# Variants of a minibinder against ferrous iron transport protein A

The site on ferrous iron transport protein A from Actinomycetes poses a mixed chemical problem. It combines a helix bearing arginines and leucines, an exposed strand edge and a glycine-rich turn, so a binder must accommodate charge, nonpolar surface and bare backbone side by side.

Target sequence: MRPGDFARGAVMRLRRVTGDRRHRRRLAELGFVPGASLSVLGRGMHGGLVLALGDGRVAVDALTAATLVVEPADE

Starting minibinder, 90 residues: DPSNDIFIFVEGGGVFIVHLGGEKVLETFRNLLKDVLQYIDESGERFEIKVQAATEEVKKAAEKIVKEVLAGASEKVLGKVKITVKVVPN

Folding the sequences together gives this model.
């Protein structure tokens, strides 16, 4: 599943980031690591998302959002 | 390839930082900027957007995109956003 598949406010857990090693490393530096909790705060008409990630917020474009493999989290 | 990277993160205090590694990401940047402005409008929050362009050529193109996108924005959103563009090499 991807973050765009979830309702606003639904908590999800990151399973992995796809893409090359440099992409995965950069996202890991922002906190996108396996097991991280995230939720959708905002959805743009062009596929961009604003995500809650830990105590922070991150905006991602649609292509980056598509690299985030997530699963439901019942926290 | 760093020239194809785009990402945005929020520092505390309402700042979005956008890195543009090269010209191939400029249309992605346009769409992301529109979506971030939509978020600003919906949330009512004030934000600064700091755009870090890898080269002077990317900076000039990003400034054109910023101008074009802001020309379509409401007075409400314009009063809630500040956008700056600087060269920050990859």

Every structure and every effect on binding described here comes from computation rather than experiment. Each round makes one or more replacements in the running best, which at first is the starting design.

Round 1. Given Q38W, the model expects greatly diminished binding. Q38, on the binder's first helix, hydrogen-bonds to the backbone of target R43 and M45 and rests against G44 between them. Tryptophan only leans on target M45, which apparently cannot repay the lost hydrogen bonds. Glutamine stays.

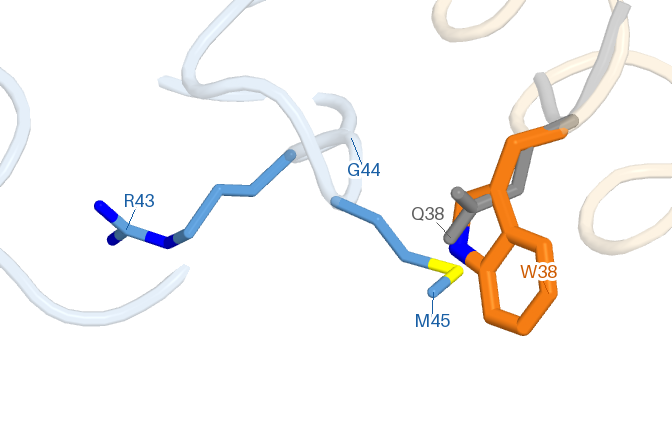
Q38W beside target R43, G44 and M45, with the old side chain gray, the new one orange and target residues blue. Here and below, any dashes link polar atoms that lie close in one sampled model; some don't hold up in repeat predictions, and the text doesn't count them.

Round 2. The Y39T variant is predicted to bind far less tightly than the running best. On the same helix, Y39 lies against target L41, G42 and V50 and hydrogen-bonds to target R57. Threonine is probably too short for either job, although this variant cannot be placed reliably enough to read its contacts.

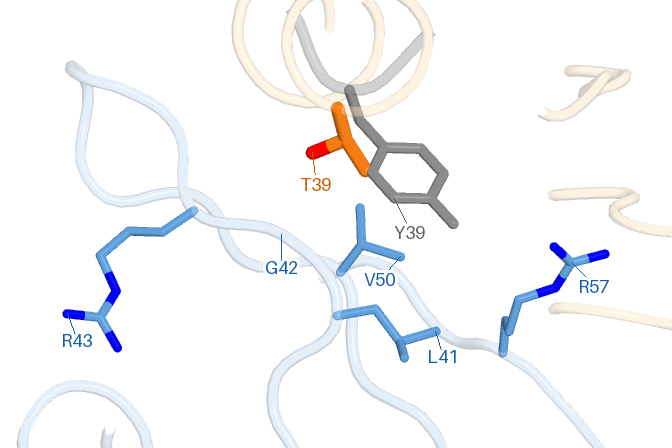
Y39T with target L41, G42, R43, V50 and R57.

Round 3. With I6P in place, modelled binding is much stronger. I6, in the binder's N-terminal loop, only grazes target D61 and T64, whereas proline meets target H23 and makes a backbone hydrogen bond to target R26. Binder I8 trades target A59 for L27 and L30, while binder F7 and F9 give up contacts with the target helix. Proline restricts the backbone and may favor a loop shape that fits this helix better. I6P is carried forward.

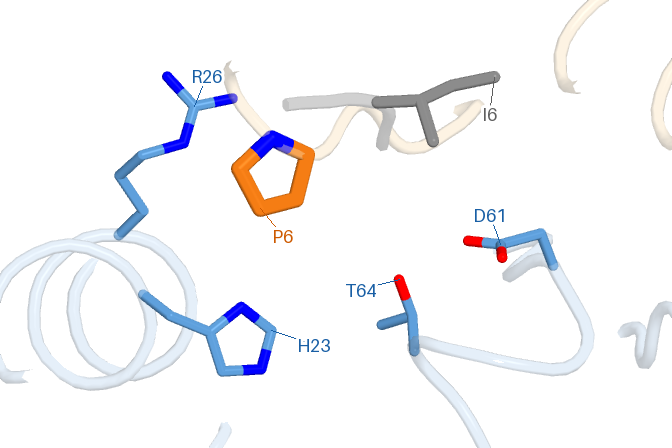
I6P with target H23, R26, D61 and T64.

Round 4. For E45V, the prediction is strongly unfavorable. E45, in the loop after the binder's first helix, forms a salt bridge with target R57, which valine scarcely reaches. Losing the charge pair seems to outweigh the contacts that binder P2 and Y39 gain elsewhere.

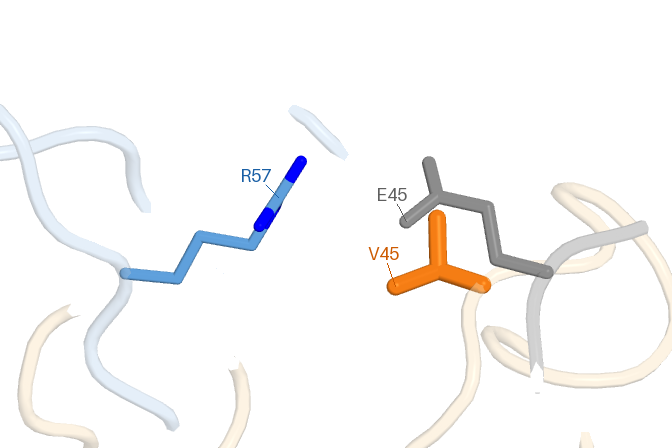
E45V with target R57.

Round 5. Given Y39N, binding is expected to fall sharply. In the running best, tyrosine covers target L41, V50 and R57 and hydrogen-bonds to the arginine. Asparagine retains only the V50 contact, and binder P6 and D35 lose hydrogen bonds too. Together with round 2, this suggests that a small polar group cannot stand in for the ring's reach and surface.

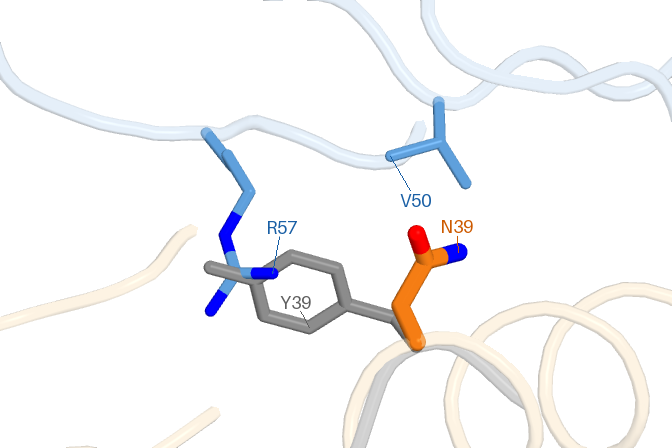
Y39N with target V50 and R57, the old binder superimposed on the new pose.

Round 6. Taken alone, D35T is predicted to loosen binding greatly. From the first helix, D35 hydrogen-bonds to the backbone of target M45, H46, G47 and G48, and also to the histidine itself. This looks like a carboxylate cupped by the amide groups of a turn. Threonine touches target G44, G48 and L49 but makes none of those bonds.

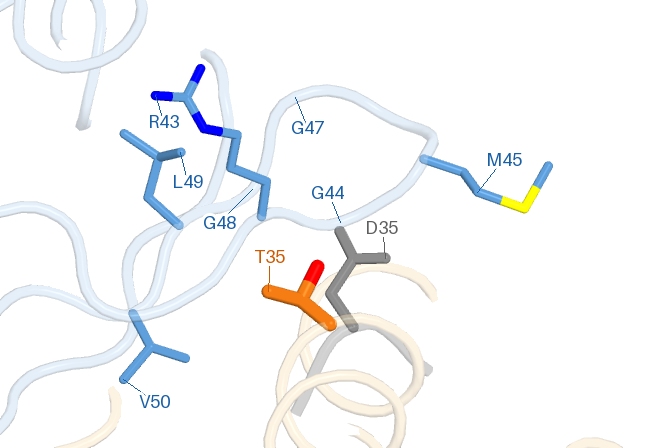
D35T with target R43, G44, M45, G47, G48, L49 and V50.

Round 7. With P6I+L32V in place, computed binding is much weaker. Restoring isoleucine removes the proline's contacts with target H23 and R26. On the first helix, L32 spans target A59, V60 and D61, while the shorter valine reaches only D61. Undoing round 3 could explain the loss by itself, so the cost of L32V is unresolved.

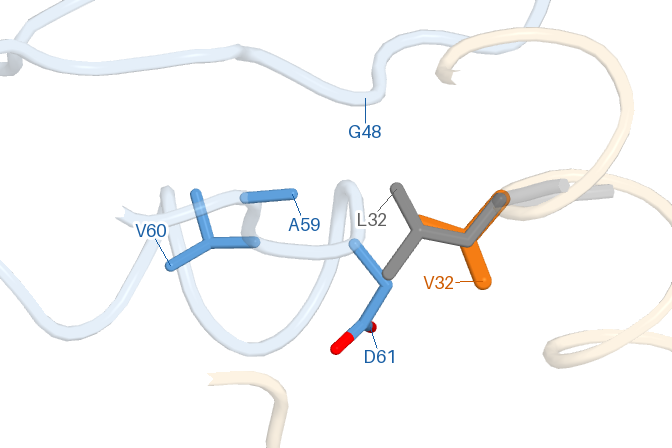
L32V with target G48, A59, V60 and D61.

Round 8. D5S comes out as unfavorable in the model. D5, in the N-terminal loop, pairs with target R22 and R26, whereas serine offers only a backbone hydrogen bond to R26. Binder I8 also leaves target L27 and L30 for A59. The acid plausibly helps hold the loop against the target helix.

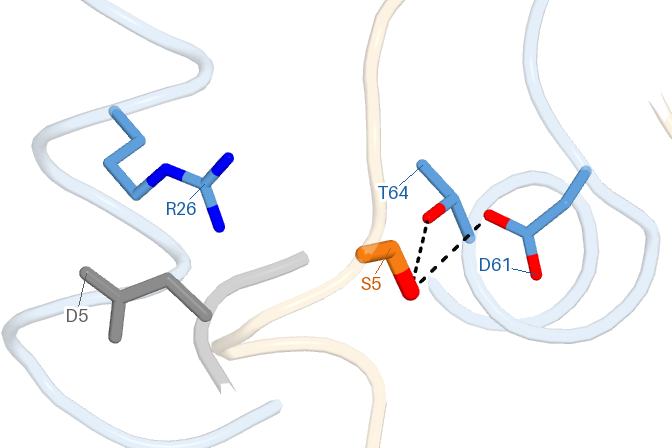
D5S with target R26, D61 and T64, the old binder superimposed on the new pose.

Round 9. Given F9I, the model expects diminished binding. F9, on the binder's first strand, lies against target A59 and pairs with it backbone to backbone. Isoleucine contacts target L30 instead, and the preceding loop rearranges its contacts. Since isoleucine could in principle make the same backbone bond, the side chain probably influences how the strand sits.

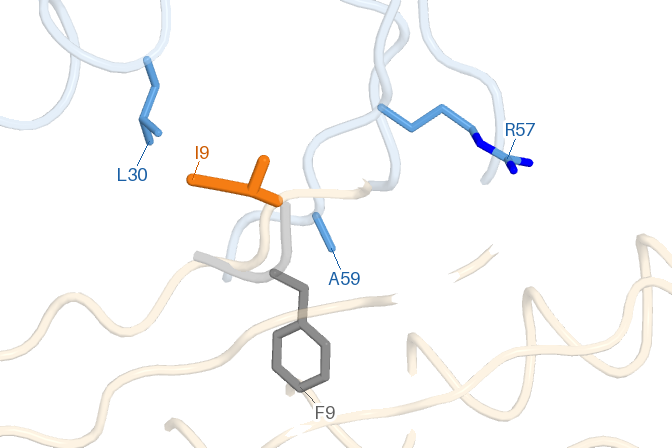
F9I with target L30, R57 and A59.

Round 10. The F9L+D35L variant is predicted to bind far less tightly. L9 exchanges the pairing with target A59 for contact with target L30. L35 touches target R43, G48, L49 and V50, but its side chain cannot hydrogen-bond to the turn, and the binder shifts on the target. Both changes echo earlier losses, and their shares cannot be separated.

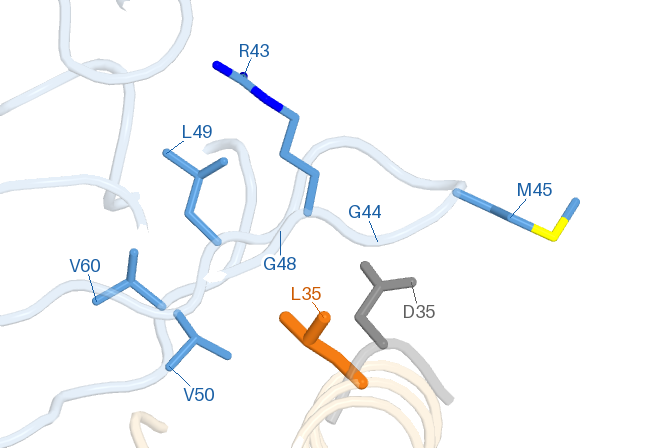
D35L with target R43, G44, M45, G48, L49, V50 and V60.

Round 11. With D35S in place, modelled binding is much weaker. Serine merely brushes the turn that aspartate grips. Its neighbors suffer as well: binder K34 leaves target H46, and binder Q38 loses its hold on target G44 and M45. A small hydroxyl appears unable to anchor this stretch of helix as the carboxylate does.

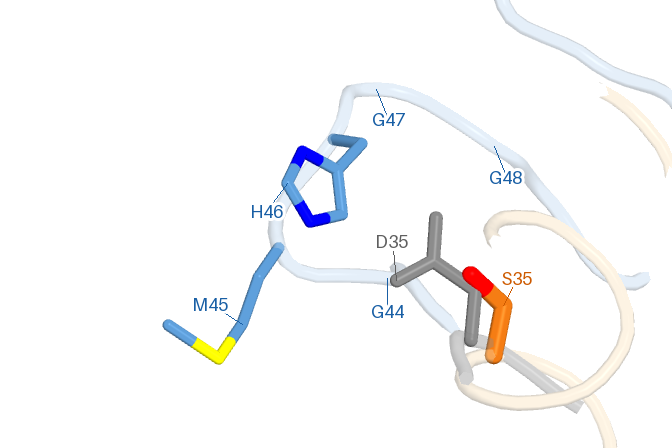
D35S with target G44, M45, H46, G47 and G48.

Round 12. For F16L, the computed effect is strongly unfavorable. Neither residue at this position on the second strand touches the target consistently, so direct contacts do not explain the result. Farther off, binder D5 loses its salt bridge to target R22 as the loop's contacts change. The ring may support the binder's own fold, but that is conjecture.

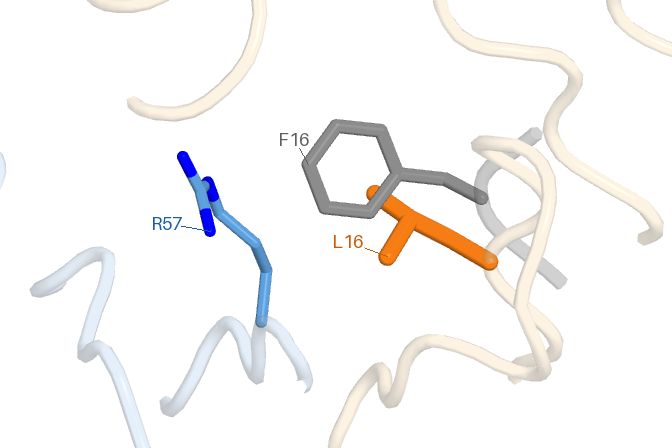
F16L with target R57.

Round 13. Given E11A+Q38F, expected binding is greatly diminished. E11, on the first strand, engages target R57 through backbone pairing, packing and a salt bridge, and alanine keeps no lasting contact. F38 only skims target R43 and G44, without glutamine's hydrogen bonds. Either loss could matter, and this pair does not tell them apart.

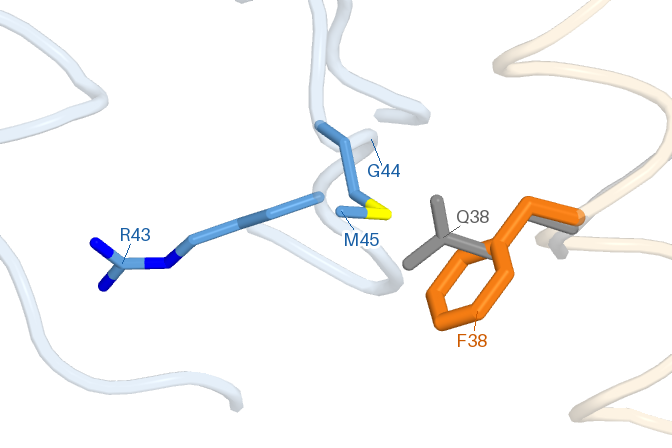
Q38F with target R43, G44 and M45.

Round 14. The D35N+Q38I variant is predicted to hold the target far less tightly. Asparagine has nearly the shape of aspartate, yet keeps only the contact with target G44 and a hydrogen bond to the backbone of target M45. I38 simply rests on that methionine. The binder also shifts, bringing its D1 near the like-charged target D20. Charge at position 35 probably matters, although the accompanying replacement clouds the test.

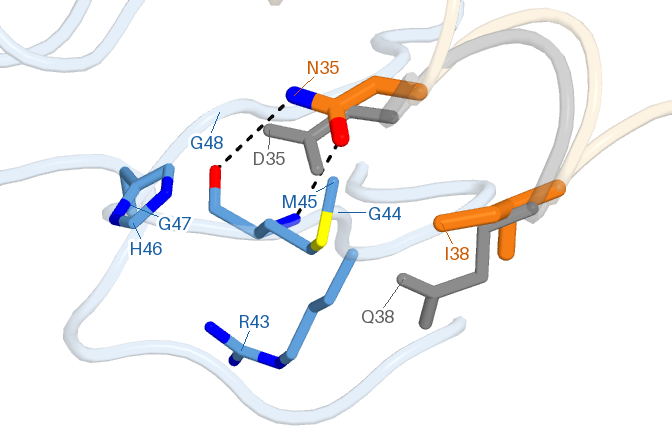
D35N+Q38I with target R43 through G48.

Round 15. With G12R+K80L in place, computed binding is stronger. G12, on the first strand, has no stable partner, whereas arginine forms a salt bridge with target D55 and lies against target G56. Position 80, on the third helix, makes no consistent target contact as lysine or leucine. Binder P6 meanwhile trades its hydrogen bond for packing against target R26 and L27. The arginine offers the more visible explanation, but neither replacement is tested alone. Both join I6P in the running best.

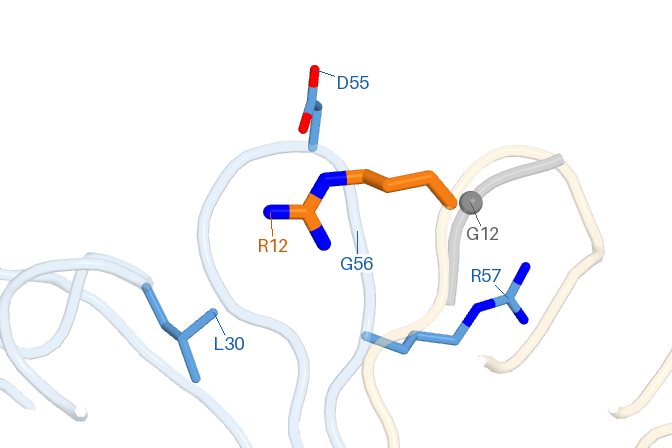
G12R with target L30, D55, G56 and R57.

Round 16. F9A is predicted to be unfavorable. Alanine preserves the backbone pairing with target A59 but loses the packing against it, and binder P6 slips off target R26 and L27. The phenyl ring therefore seems to supply something beyond strand pairing.

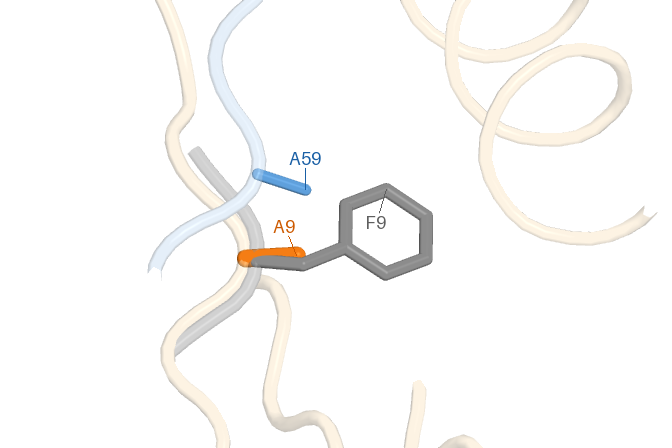
F9A with target A59.

Round 17. Given F7P, the model expects improved binding. Both residues at this loop position make only glancing contact, so the effect is probably indirect. Binder P2 gains contact with target R22 and binder I8 with target R26. Binder P6 recovers its backbone hydrogen bond to R26 while giving up its packing on the target helix. Consecutive prolines may stiffen the loop in a useful shape. F7P is carried forward.

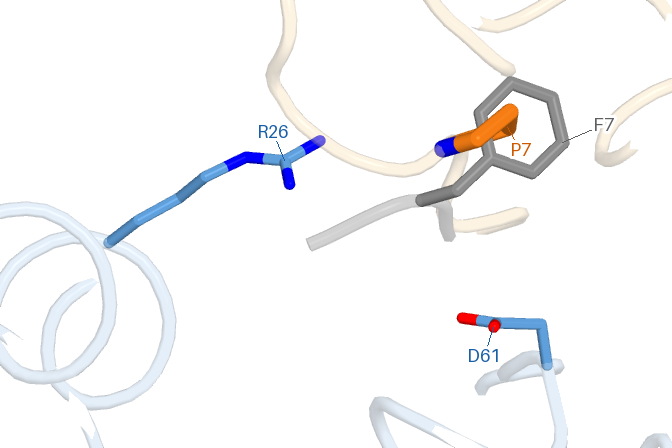
F7P with target R26 and D61.

Round 18. Taken alone, E11Y is expected to leave binding about as tight as in the running best. Tyrosine keeps the backbone pairing and packing with target R57 but lacks the salt bridge, and binder Y39 and F47 no longer lie against that arginine. The ring may compensate for these losses, so charge looks dispensable at position 11. The running best keeps glutamate.

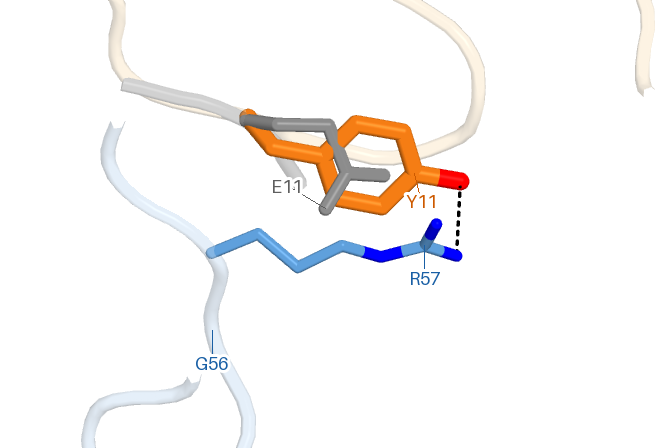
E11Y with target G56 and R57.

Round 19. With K34E in place, modelled binding is about the same. Both side chains rest on target H46 from the first helix, and glutamate adds a hydrogen bond to it. Binder D35, however, loses its bonds to that histidine's side chain and to the backbone of target G47, while binder R12 regains a salt bridge with target D55. The changes may roughly cancel, and lysine stays.

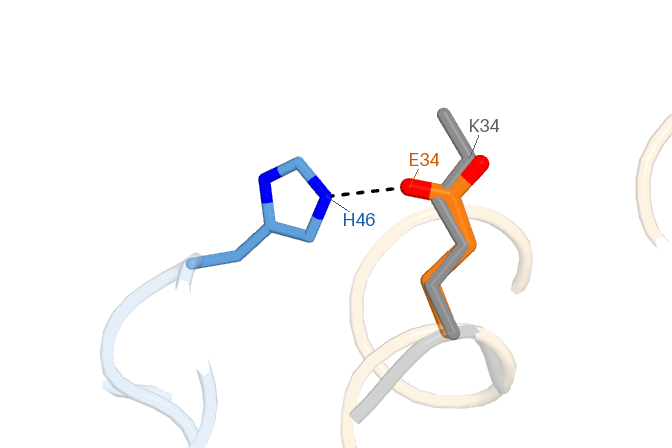
K34E with target H46.

The best design overall is that of round 17, I6P+F7P+G12R+K80L. It has a confidently modelled interface and is predicted to bind much more strongly than the start.

Final sequence: DPSNDPPIFVERGGVFIVHLGGEKVLETFRNLLKDVLQYIDESGERFEIKVQAATEEVKKAAEKIVKEVLAGASEKVLGLVKITVKVVPN

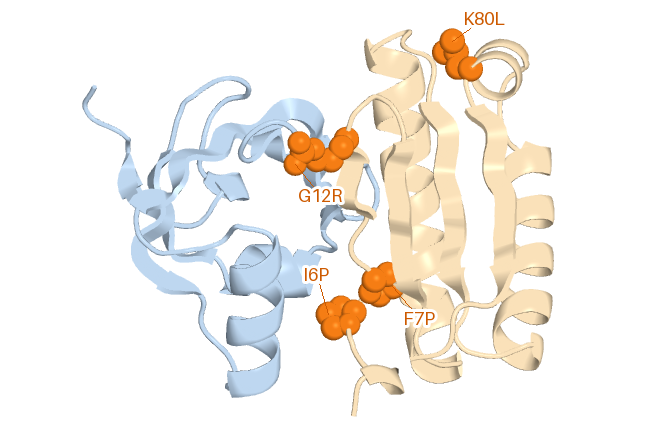
The whole final complex, with the target pale blue, the binder pale orange and side chains that differ from the start as orange spheres.

The predictions favor a binder whose helix meets the target's glycine-rich turn with specific polar groups: aspartate at 35 for the backbone of target M45 to G48, and glutamine at 38 alongside it. Tyrosine at 39 links target L41 and V50 to R57, which also wants an acid at binder position 45. Along the target's strand edge, the model prefers phenylalanine at 9 against target A59, while position 11 accepts glutamate or tyrosine, both of which preserve backbone pairing. Position 34 tolerates either charge.

Against the target helix, the predictions favor an acid at 5 for target R22 and R26, followed by prolines at 6 and 7, with binder I8 lying on target L27 and L30. Arginine at 12 and leucine at 80 are supported only as a pair, and the arginine's salt bridge is not a steady feature of the final model. The changes to avoid, on these predictions, are exchanging the polar anchors at 35, 38 and 45 for hydrophobic side chains, removing the carboxylate at 5 or 35, and shrinking the aromatics at 9, 16 and 39, even where, as at 16, the ring has no consistent contact with the target.